The starting design is a 66-residue minibinder that lays its first and third helices against a largely nonpolar, helical patch and a neighbouring strand region of its target, a chitin-binding type-3 domain-containing protein.

Target sequence: MLHGQFISGSVYLTTDGSGLPIREAAEPMPGAGYHTSLAYEQHDGAIWQVWTIVPDAGTAQDAALMLAQIQAGKLSDDDALKVPALFPRYEKGHVYAQGDRALWQGTLYKAISGHTATADDPTVDPQHWTKVVPSASGDTPAEWVSGESYAKGDRVTKYGQVYESLMDGNTIEPGTFGSESAWKQLTA

Starting design: SELLKEILKDTFERYFGRDFRRVVSEDEVDDFFDSFDDDDDEDEDLIEGFLDFVEEVMRRWREWAR

In silico complex, binder last:
């Protein structure tokens, strides 16, 4: 049985009967893109070998980013809007699943259904893409969102005021010059 | 953003777990995230810095395991 001294995180073998017994452990078999790492721990009157499977450098960065993006994909729409940087940019030709989110010019969109993206951008494909918007809370409508198409009767908040859409397909910003034809201000 | 810091910190703990505590302390992880100012630093910069931090932890791990 091997014996050693554990000094400053390192193990030094002894041959004179001094030191603590070393408990060996079988080296695991790593998968592709991984390697093994051997460490030592001292507890219970012995020095224990501890093996760890460690990803290669490129694999670790990719895995960490993928895990972060998987966590981001589980977020509510409200929380997703707080971390747009974790979502990929819209890519023509990409196969999207229902609920997948993609960025276009700083705005987050969500796929309505699974499809292969054929449009130049999500703003011209309302059949497959909807803008991610904040949840309506209480009696206050959600903030108006640039690029979103509103239906007649939809309500939004902008500039501290509540507006109601007067038309379908409404993409006009409320509270701007000429917007009265598209939005009715409901608040004083 | 604070939510991005939370997600990345949780990701680090899930991916690296207890096995990497030998080459990076909890204080060092906290210091990394604290070095980003929500007023001055963009989320893209935080993500890039986080991936660099992951690579540094991996470099230390390989050296320690040598």
């Amino acid at each position: 049985m091997l014996h050693g001294q554990f000094i400053s995180g390192s193990v030094y073998l002894t041959t004179d009967g001094s030191g603590l017994p070393i408990r060996e452990a079988a080296e695991p078999m790593p998968g592709a893109g991984y390697h093994t790492s051997l460490a030592y721990e001292q507890h219970d009157g012995a020095i224990w070998q501890v093996w760890t499977i460690v990803p290669d450098a490129g694999t670790a960065q990719d895995a960490a980013l993928m895990l972060a993006q998987i966590q981001a994909g589980k977020l509510s729409d409200d929380d997703a809007l707080k971390v747009p940087a974790l979502f990929p940019r819209y890519e023509k030709g990409h196969v999207y699943a229902q609920g997948d989110r993609a960025l276009w010019q700083g705005t987050l969109y969500k796929a309505i259904s699974g499809h292969t993206a054929t449009a130049d951008d999500p703003t011209v494909d309302p059949q497959h893409w909807t803008k991610v918007v904040p949840s309506a809370s209480g009696d206050t409508p959600a903030e108006w969102v640039s690029g979103e198409s509103y239906a007649k009767g939809d309500r939004v908040t902008k500039y501290g005021q509540v507006y109601e859409s007067l038309m379908d397909g409404n993409t006009i910003e409320p509270g701007t010059f000429g917007s009265e034809s598209a939005w009715k201000q409901l608040t004083a | 953003s604070e939510l991005l810091k939370e997600i990345l910190k949780d990701t680090f703990e899930r991916y690296f777990g207890r096995d990497f505590r030998r080459v990076v302390s909890e204080d060092e992880v906290d210091d990394f995230f604290d070095s980003f100012d929500d007023d001055d630093d963009e989320d893209e910069d935080l993500i890039e810095g986080f991936l660099d931090f992951v690579e540094e932890v991996m470099r230390r791990w390989r050296e320690w395991a040598r």

Binder Leu3, Leu4, Ile7 and Ile47 gather around target Val83, Ala85 and Leu86, while binder Thr11, Tyr15, Leu51 and Val54 line the target helix from Ala60 to Ala68. All structures and binding outcomes here are computed, not measured. Each round makes substitutions in the parent sequence, the best binder so far.

Problem: In the binder, Arg14 (first helix) grazes target Gln71, and Val54 (third helix) rests on target Ala60 and Gln61. True or false: R14N with V54T changes predicted binding very little.

Solution: False; predicted binding deteriorates, and the parent sequence stays. No reliable pose emerges. Threonine may put a hydroxyl where a methyl fits better, but either substitution could be responsible.

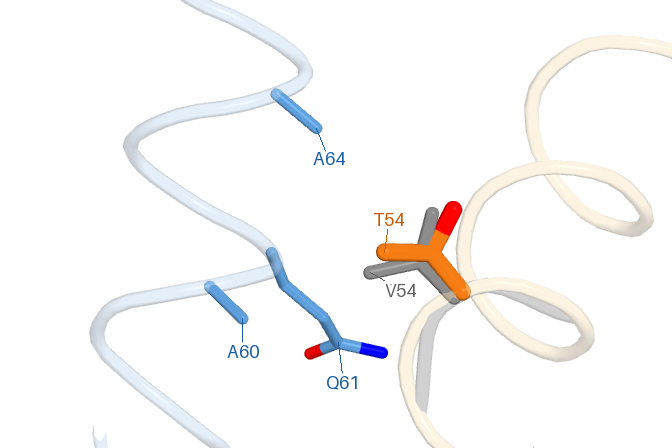
V54T, overlaid on the earlier pose, with the old side chain gray, the new one orange and target Ala60, Gln61 and Ala64 blue. These views use one predicted model apiece and draw its polar contacts as dashes; the description keeps to bonds found in a majority of the models.

Problem: On the binder's third helix, Leu51 contacts target Gln61 and Leu65, its backbone hydrogen-bonding to the former, while Arg62 brushes target Asp56 and Ala57. Is L51P with R62L expected to increase affinity?

Solution: No; a large decrease is expected, and the pair is dropped. The binder cannot be placed with confidence. Proline plausibly distorts the helix, though its effect is not isolated.

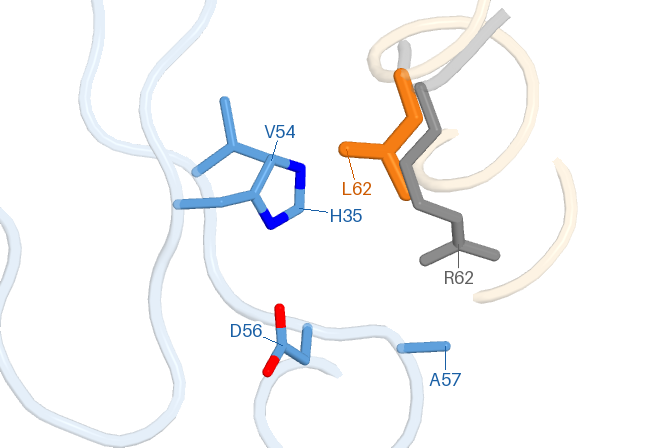
R62L, overlaid on the earlier pose, near target His35, Val54, Asp56 and Ala57.

Problem: Binder Ser1, at the chain's tip, hydrogen-bonds to the backbone of target Lys82. Would S1Y help or hurt, combined with L51N opposite target Gln61 and Leu65?

Solution: The pair is predicted to hurt greatly and is discarded. The pose is uncertain, but polar asparagine probably replaces leucine's nonpolar packing poorly.

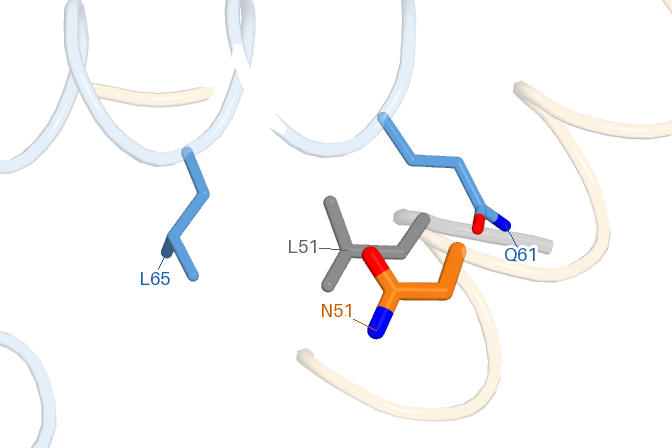
L51N, overlaid on the earlier pose, near target Gln61 and Leu65.

Problem: Tyr15, on the binder's first helix, meets target Pro55, Ala60, Ala63 and Leu67; binder Arg62 skims target Asp56 and Ala57. True or false: Y15W with R62E would boost affinity.

Solution: True, predicted affinity goes up, and both join the parent sequence. Binder Trp15 covers target Ala60, Ala63 and Leu67, binder Glu62 hydrogen-bonds to target His35, and binder Glu55 now reaches target Ala57. The broad indole may suit this nonpolar patch, and the carboxylate offers histidine a partner; their contributions cannot be separated.

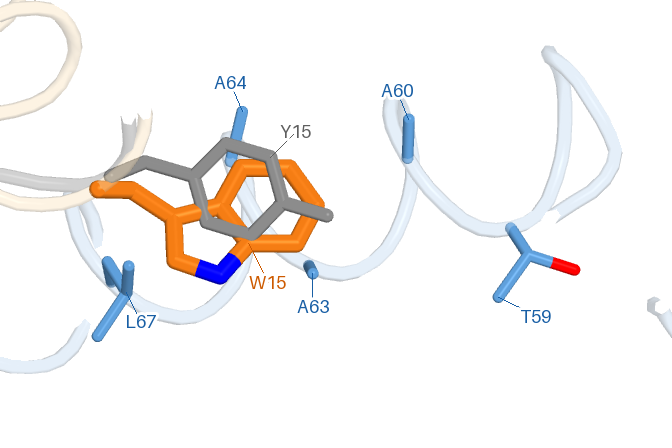
Y15W, with the old binder overlaid on the new pose, near target Ala60, Ala63, Ala64 and Leu67.

Problem: On the binder's third helix, Asp43 just reaches target Lys82, Val83 and Ala85, while Met58 leans on target Pro55 and Ala60. True or false: D43Q with M58R changes predicted binding very little.

Solution: False; predicted binding improves, and both are carried forward. Binder Gln43 hydrogen-bonds to the backbone of target Lys82 and Ala85. Binder Arg58 does likewise with target Pro55 and lies along Asp56, Ala57 and Ala60. Long hydrogen-bond donors plausibly suit exposed backbone, though neither earns the credit alone.

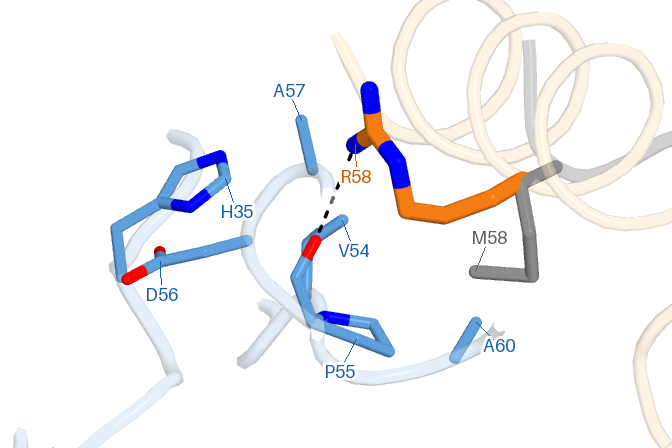
M58R beside target Pro55, Asp56, Ala57 and Ala60.

Problem: Binder Gln43 bonds to the backbone of target Lys82 and Ala85, and binder Leu51 sits against target Gln61. Is Q43Y with L51T expected to increase affinity?

Solution: No; a steep decrease is expected, so neither is kept. With no dependable pose, the cause is uncertain: tyrosine may be too bulky, or threonine too short and polar.

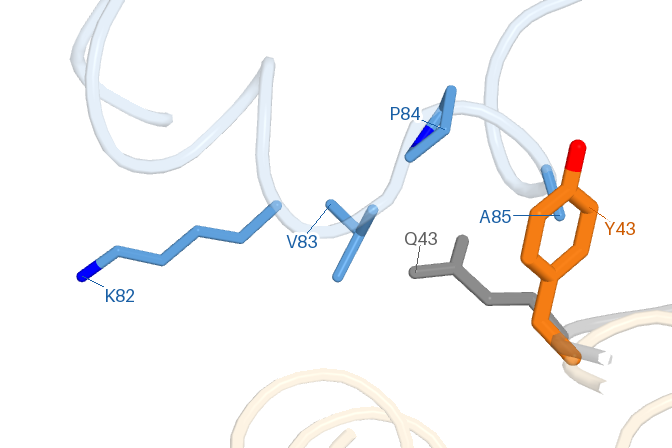
Q43Y beside target Lys82, Val83, Pro84 and Ala85.

Problem: In the binder, Asp10 (first helix) hydrogen-bonds to target Gln71, while Asp45 (third helix) has no lasting target contact. Would D10N with D45E help or hurt?

Solution: Neither, really, in the prediction; the parent sequence stands. Binder Asn10 only brushes target Gln71, and binder Glu45 stays uninvolved, suggesting that the hydrogen bond contributes little.

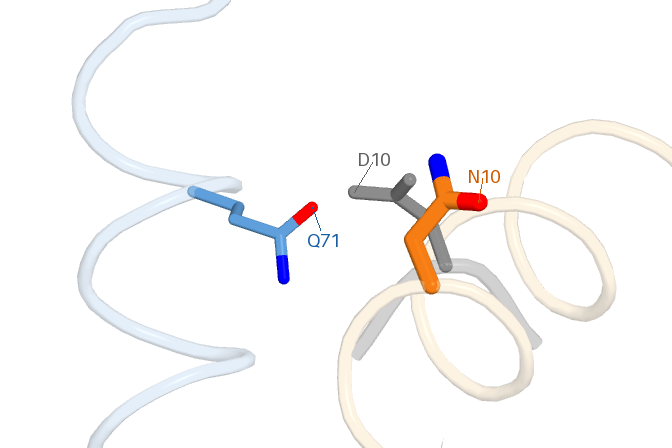
D10N beside target Gln71.

Problem: On the binder's third helix, Glu44 touches target Ala85 and Leu51 touches target Gln61. True or false: E44R with L51F would boost affinity.

Solution: False; predicted affinity falls sharply, and both are rejected. Binder Arg44 loses contact, and binder Gln43 leaves target Pro84. Binder Phe51 keeps the backbone bond and adds target Leu65, so extra contact is no guarantee of improvement. The ring's bulk or the charge reversal may unsettle the helix's fit.

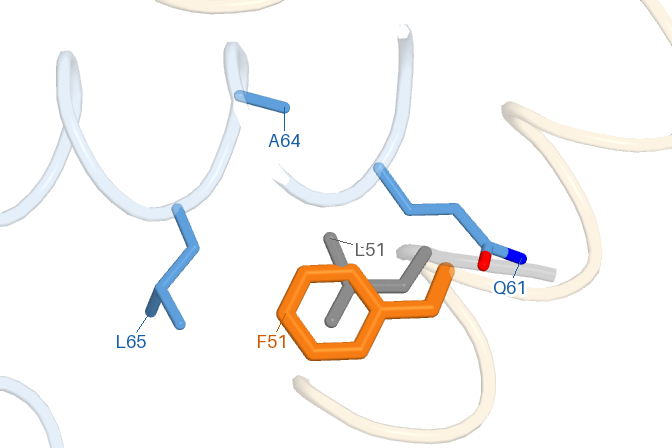
L51F beside target Gln61, Ala64 and Leu65.

Problem: Binder Val54 nestles among target Ala60, Gln61 and Ala64, while binder Arg58 follows target Pro55, Asp56, Ala57 and Ala60. True or false: V54S with R58H changes predicted binding very little.

Solution: False; predicted binding deteriorates severely, and the parent sequence remains. Binder His58 retains the bond to target Pro55, but binder Ser54 disengages, and contacts elsewhere loosen. Losing valine's nonpolar fit is a likely, though unisolated, cause.

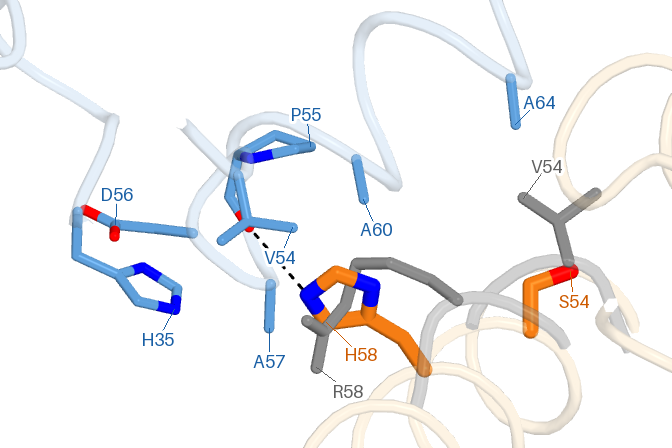
R58H and V54S beside target Pro55, Ala57, Ala60 and Ala64.

Problem: On the binder's first helix, Leu3 lies against target Asp79, Lys82 and Val83, and Arg14 grazes target Gln71. Is L3D with R14H expected to increase affinity?

Solution: No; little change is expected, and neither is adopted. Binder Asp3 forms a salt bridge with target Lys82, perhaps offsetting lost packing. Binder His14 makes no persistent contact, while binder Leu51 regains target Leu65.

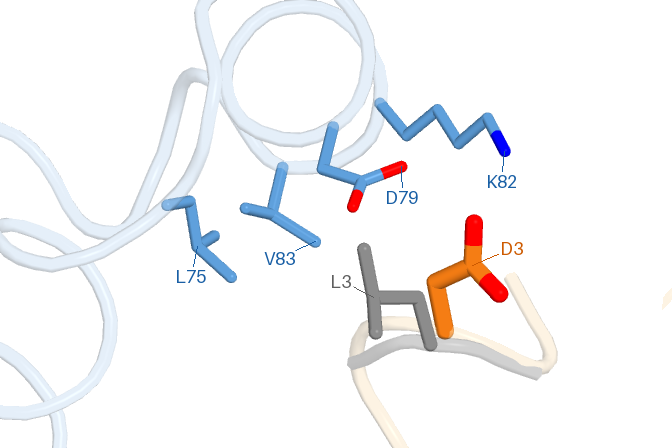
L3D beside target Asp79, Lys82 and Val83.

Problem: In the binder, Leu4 (first helix) contacts target Val83 and Leu86, and Trp61 (third helix) contacts target Pro55. Would L4T with W61I help or hurt?

Solution: Neither, really; modelled binding holds, and the parent sequence is retained. Binder Thr4 keeps only glancing contacts and binder Ile61 no steady ones, so both positions seem peripheral.

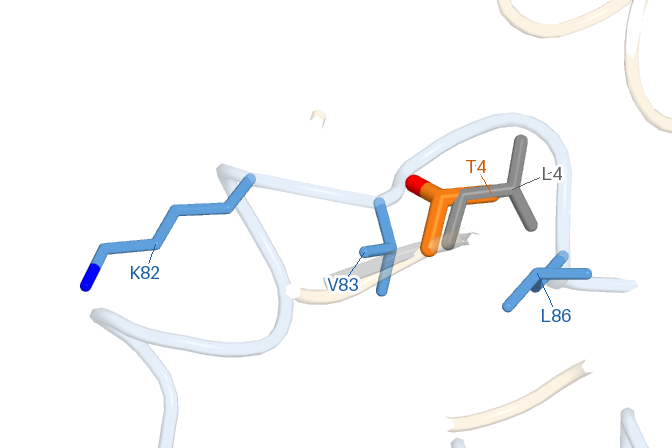
L4T beside target Lys82, Val83 and Leu86.

Problem: Binder Gln43 bonds to target Lys82 and Ala85, while the binder's terminal Arg66 skims target Ser37, Leu38 and Ala39. True or false: Q43D with R66Q would boost affinity.

Solution: False; predicted affinity stays about level, and the pair is set aside. Binder Gln66 skims the same strand, and binder Asp43 gives up the backbone bonds, which therefore appear dispensable here.

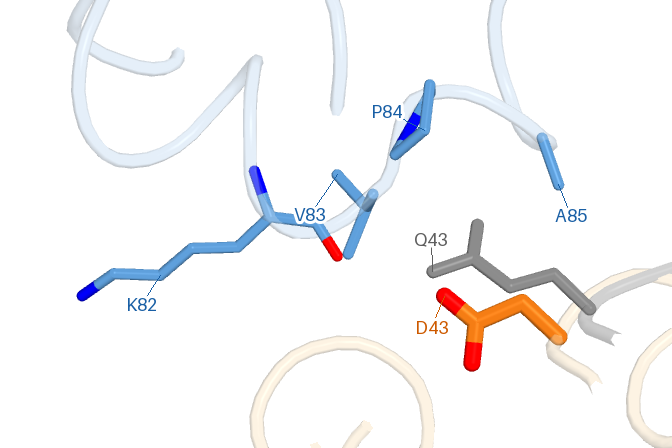
Q43D beside target Lys82, Val83, Pro84 and Ala85.

Problem: On the binder's third helix, Phe50 meets target Ala64, and Val54 meets target Ala60, Gln61 and Ala64. True or false: F50M with V54L changes predicted binding very little.

Solution: False; predicted binding deteriorates greatly, and both are dropped. Binder Met50 scarcely reaches target Ala64, binder Leu54 retains only target Gln61, and binder Arg58 loses target Ala60. Both replacements are nonpolar, so shape probably matters as well as hydrophobicity.

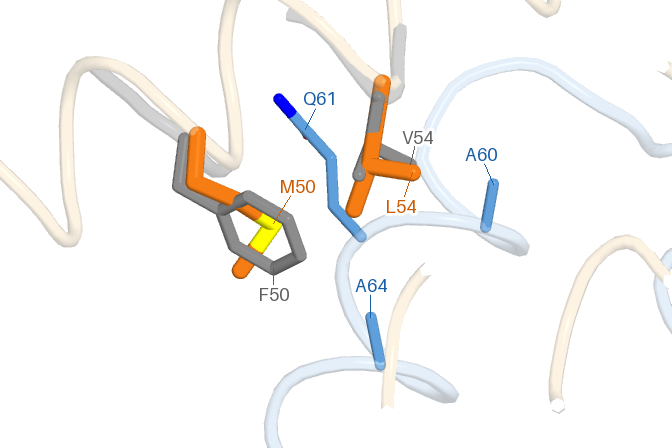
V54L and F50M beside target Ala60, Gln61 and Ala64.

Problem: Phe16, on the binder's first helix, covers target Ala60 and Ala64; binder Arg58 bonds to the backbone of target Pro55. Is F16N with R58L expected to increase affinity?

Solution: No; essentially no change is expected, leaving the parent sequence in place. Binder Asn16 disengages and binder Leu58 makes only faint contact. Binder Trp15 may compensate, now reaching target Ala64 and hydrogen-bonding to the backbone of target Ala60.

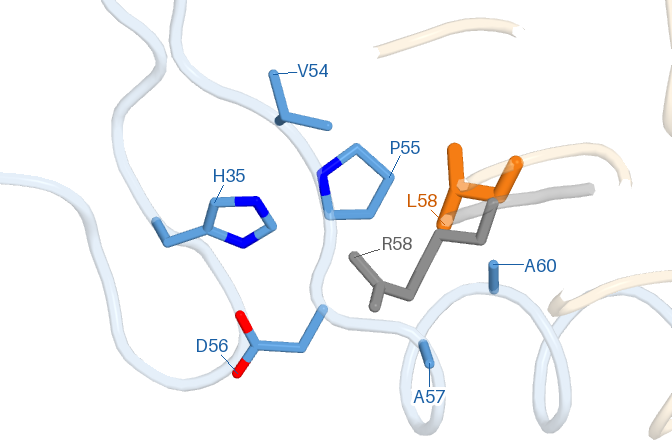
R58L beside target Val54, Pro55, Asp56, Ala57 and Ala60.

Problem: On the binder's third helix, Gln43 lies along target Lys82 to Ala85, and Ile47 rests on target Ala85 and Leu86. Would Q43W with I47M help or hurt?

Solution: The pair is predicted to hurt severely and is not kept. No trustworthy pose shows why; tryptophan may crowd the site, or flexible methionine may fit less well than branched isoleucine.

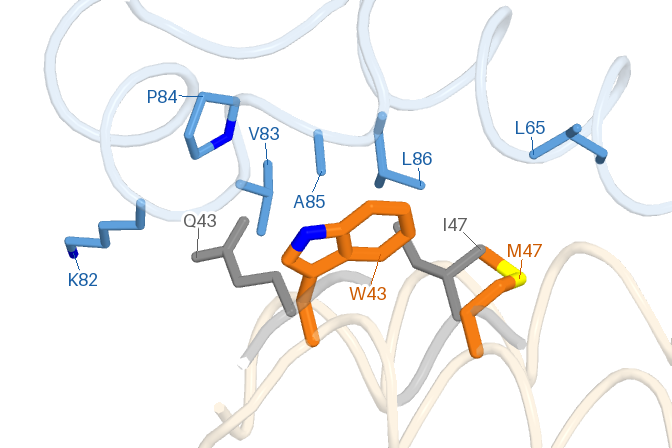
Q43W and I47M beside target Lys82, Pro84, Ala85 and Leu86.

The best design carries Y15W, D43Q, M58R and R62E, has a confidently modelled interface, and is predicted to bind far better than the start.

Final design: SELLKEILKDTFERWFGRDFRRVVSEDEVDDFFDSFDDDDDEQEDLIEGFLDFVEEVRRRWEEWAR

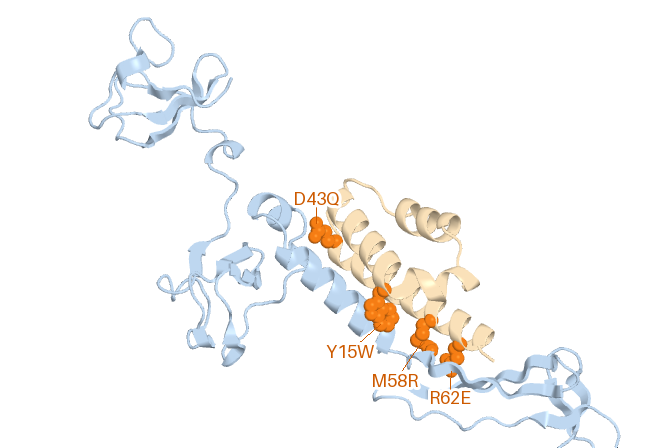
The final complex, with the target pale blue, the binder pale orange and the side chains changed from the start as orange spheres.

The predictions favor a closely fitted nonpolar centre: binder Phe50, Leu51 and Val54 against target Ala60, Gln61 and Ala64, and binder Ile7 and Ile47 around target Leu86. Around it, they favor binder Trp15 on the target's alanine-rich helix together with Glu62 at target His35, and binder Gln43 together with Arg58 reaching target backbone, although each of the latter pair can be replaced in some combination. Binder positions 3, 4, 10, 16 and 61 appear tolerant.

Because substitutions come in pairs, individual blame remains an inference. Still, the predictions argue against proline, polar or aromatic residues at binder position 51, polar or larger residues at 54, and bulky aromatics at 43, and they suggest caution with methionine at 47 or 50 and arginine at 44.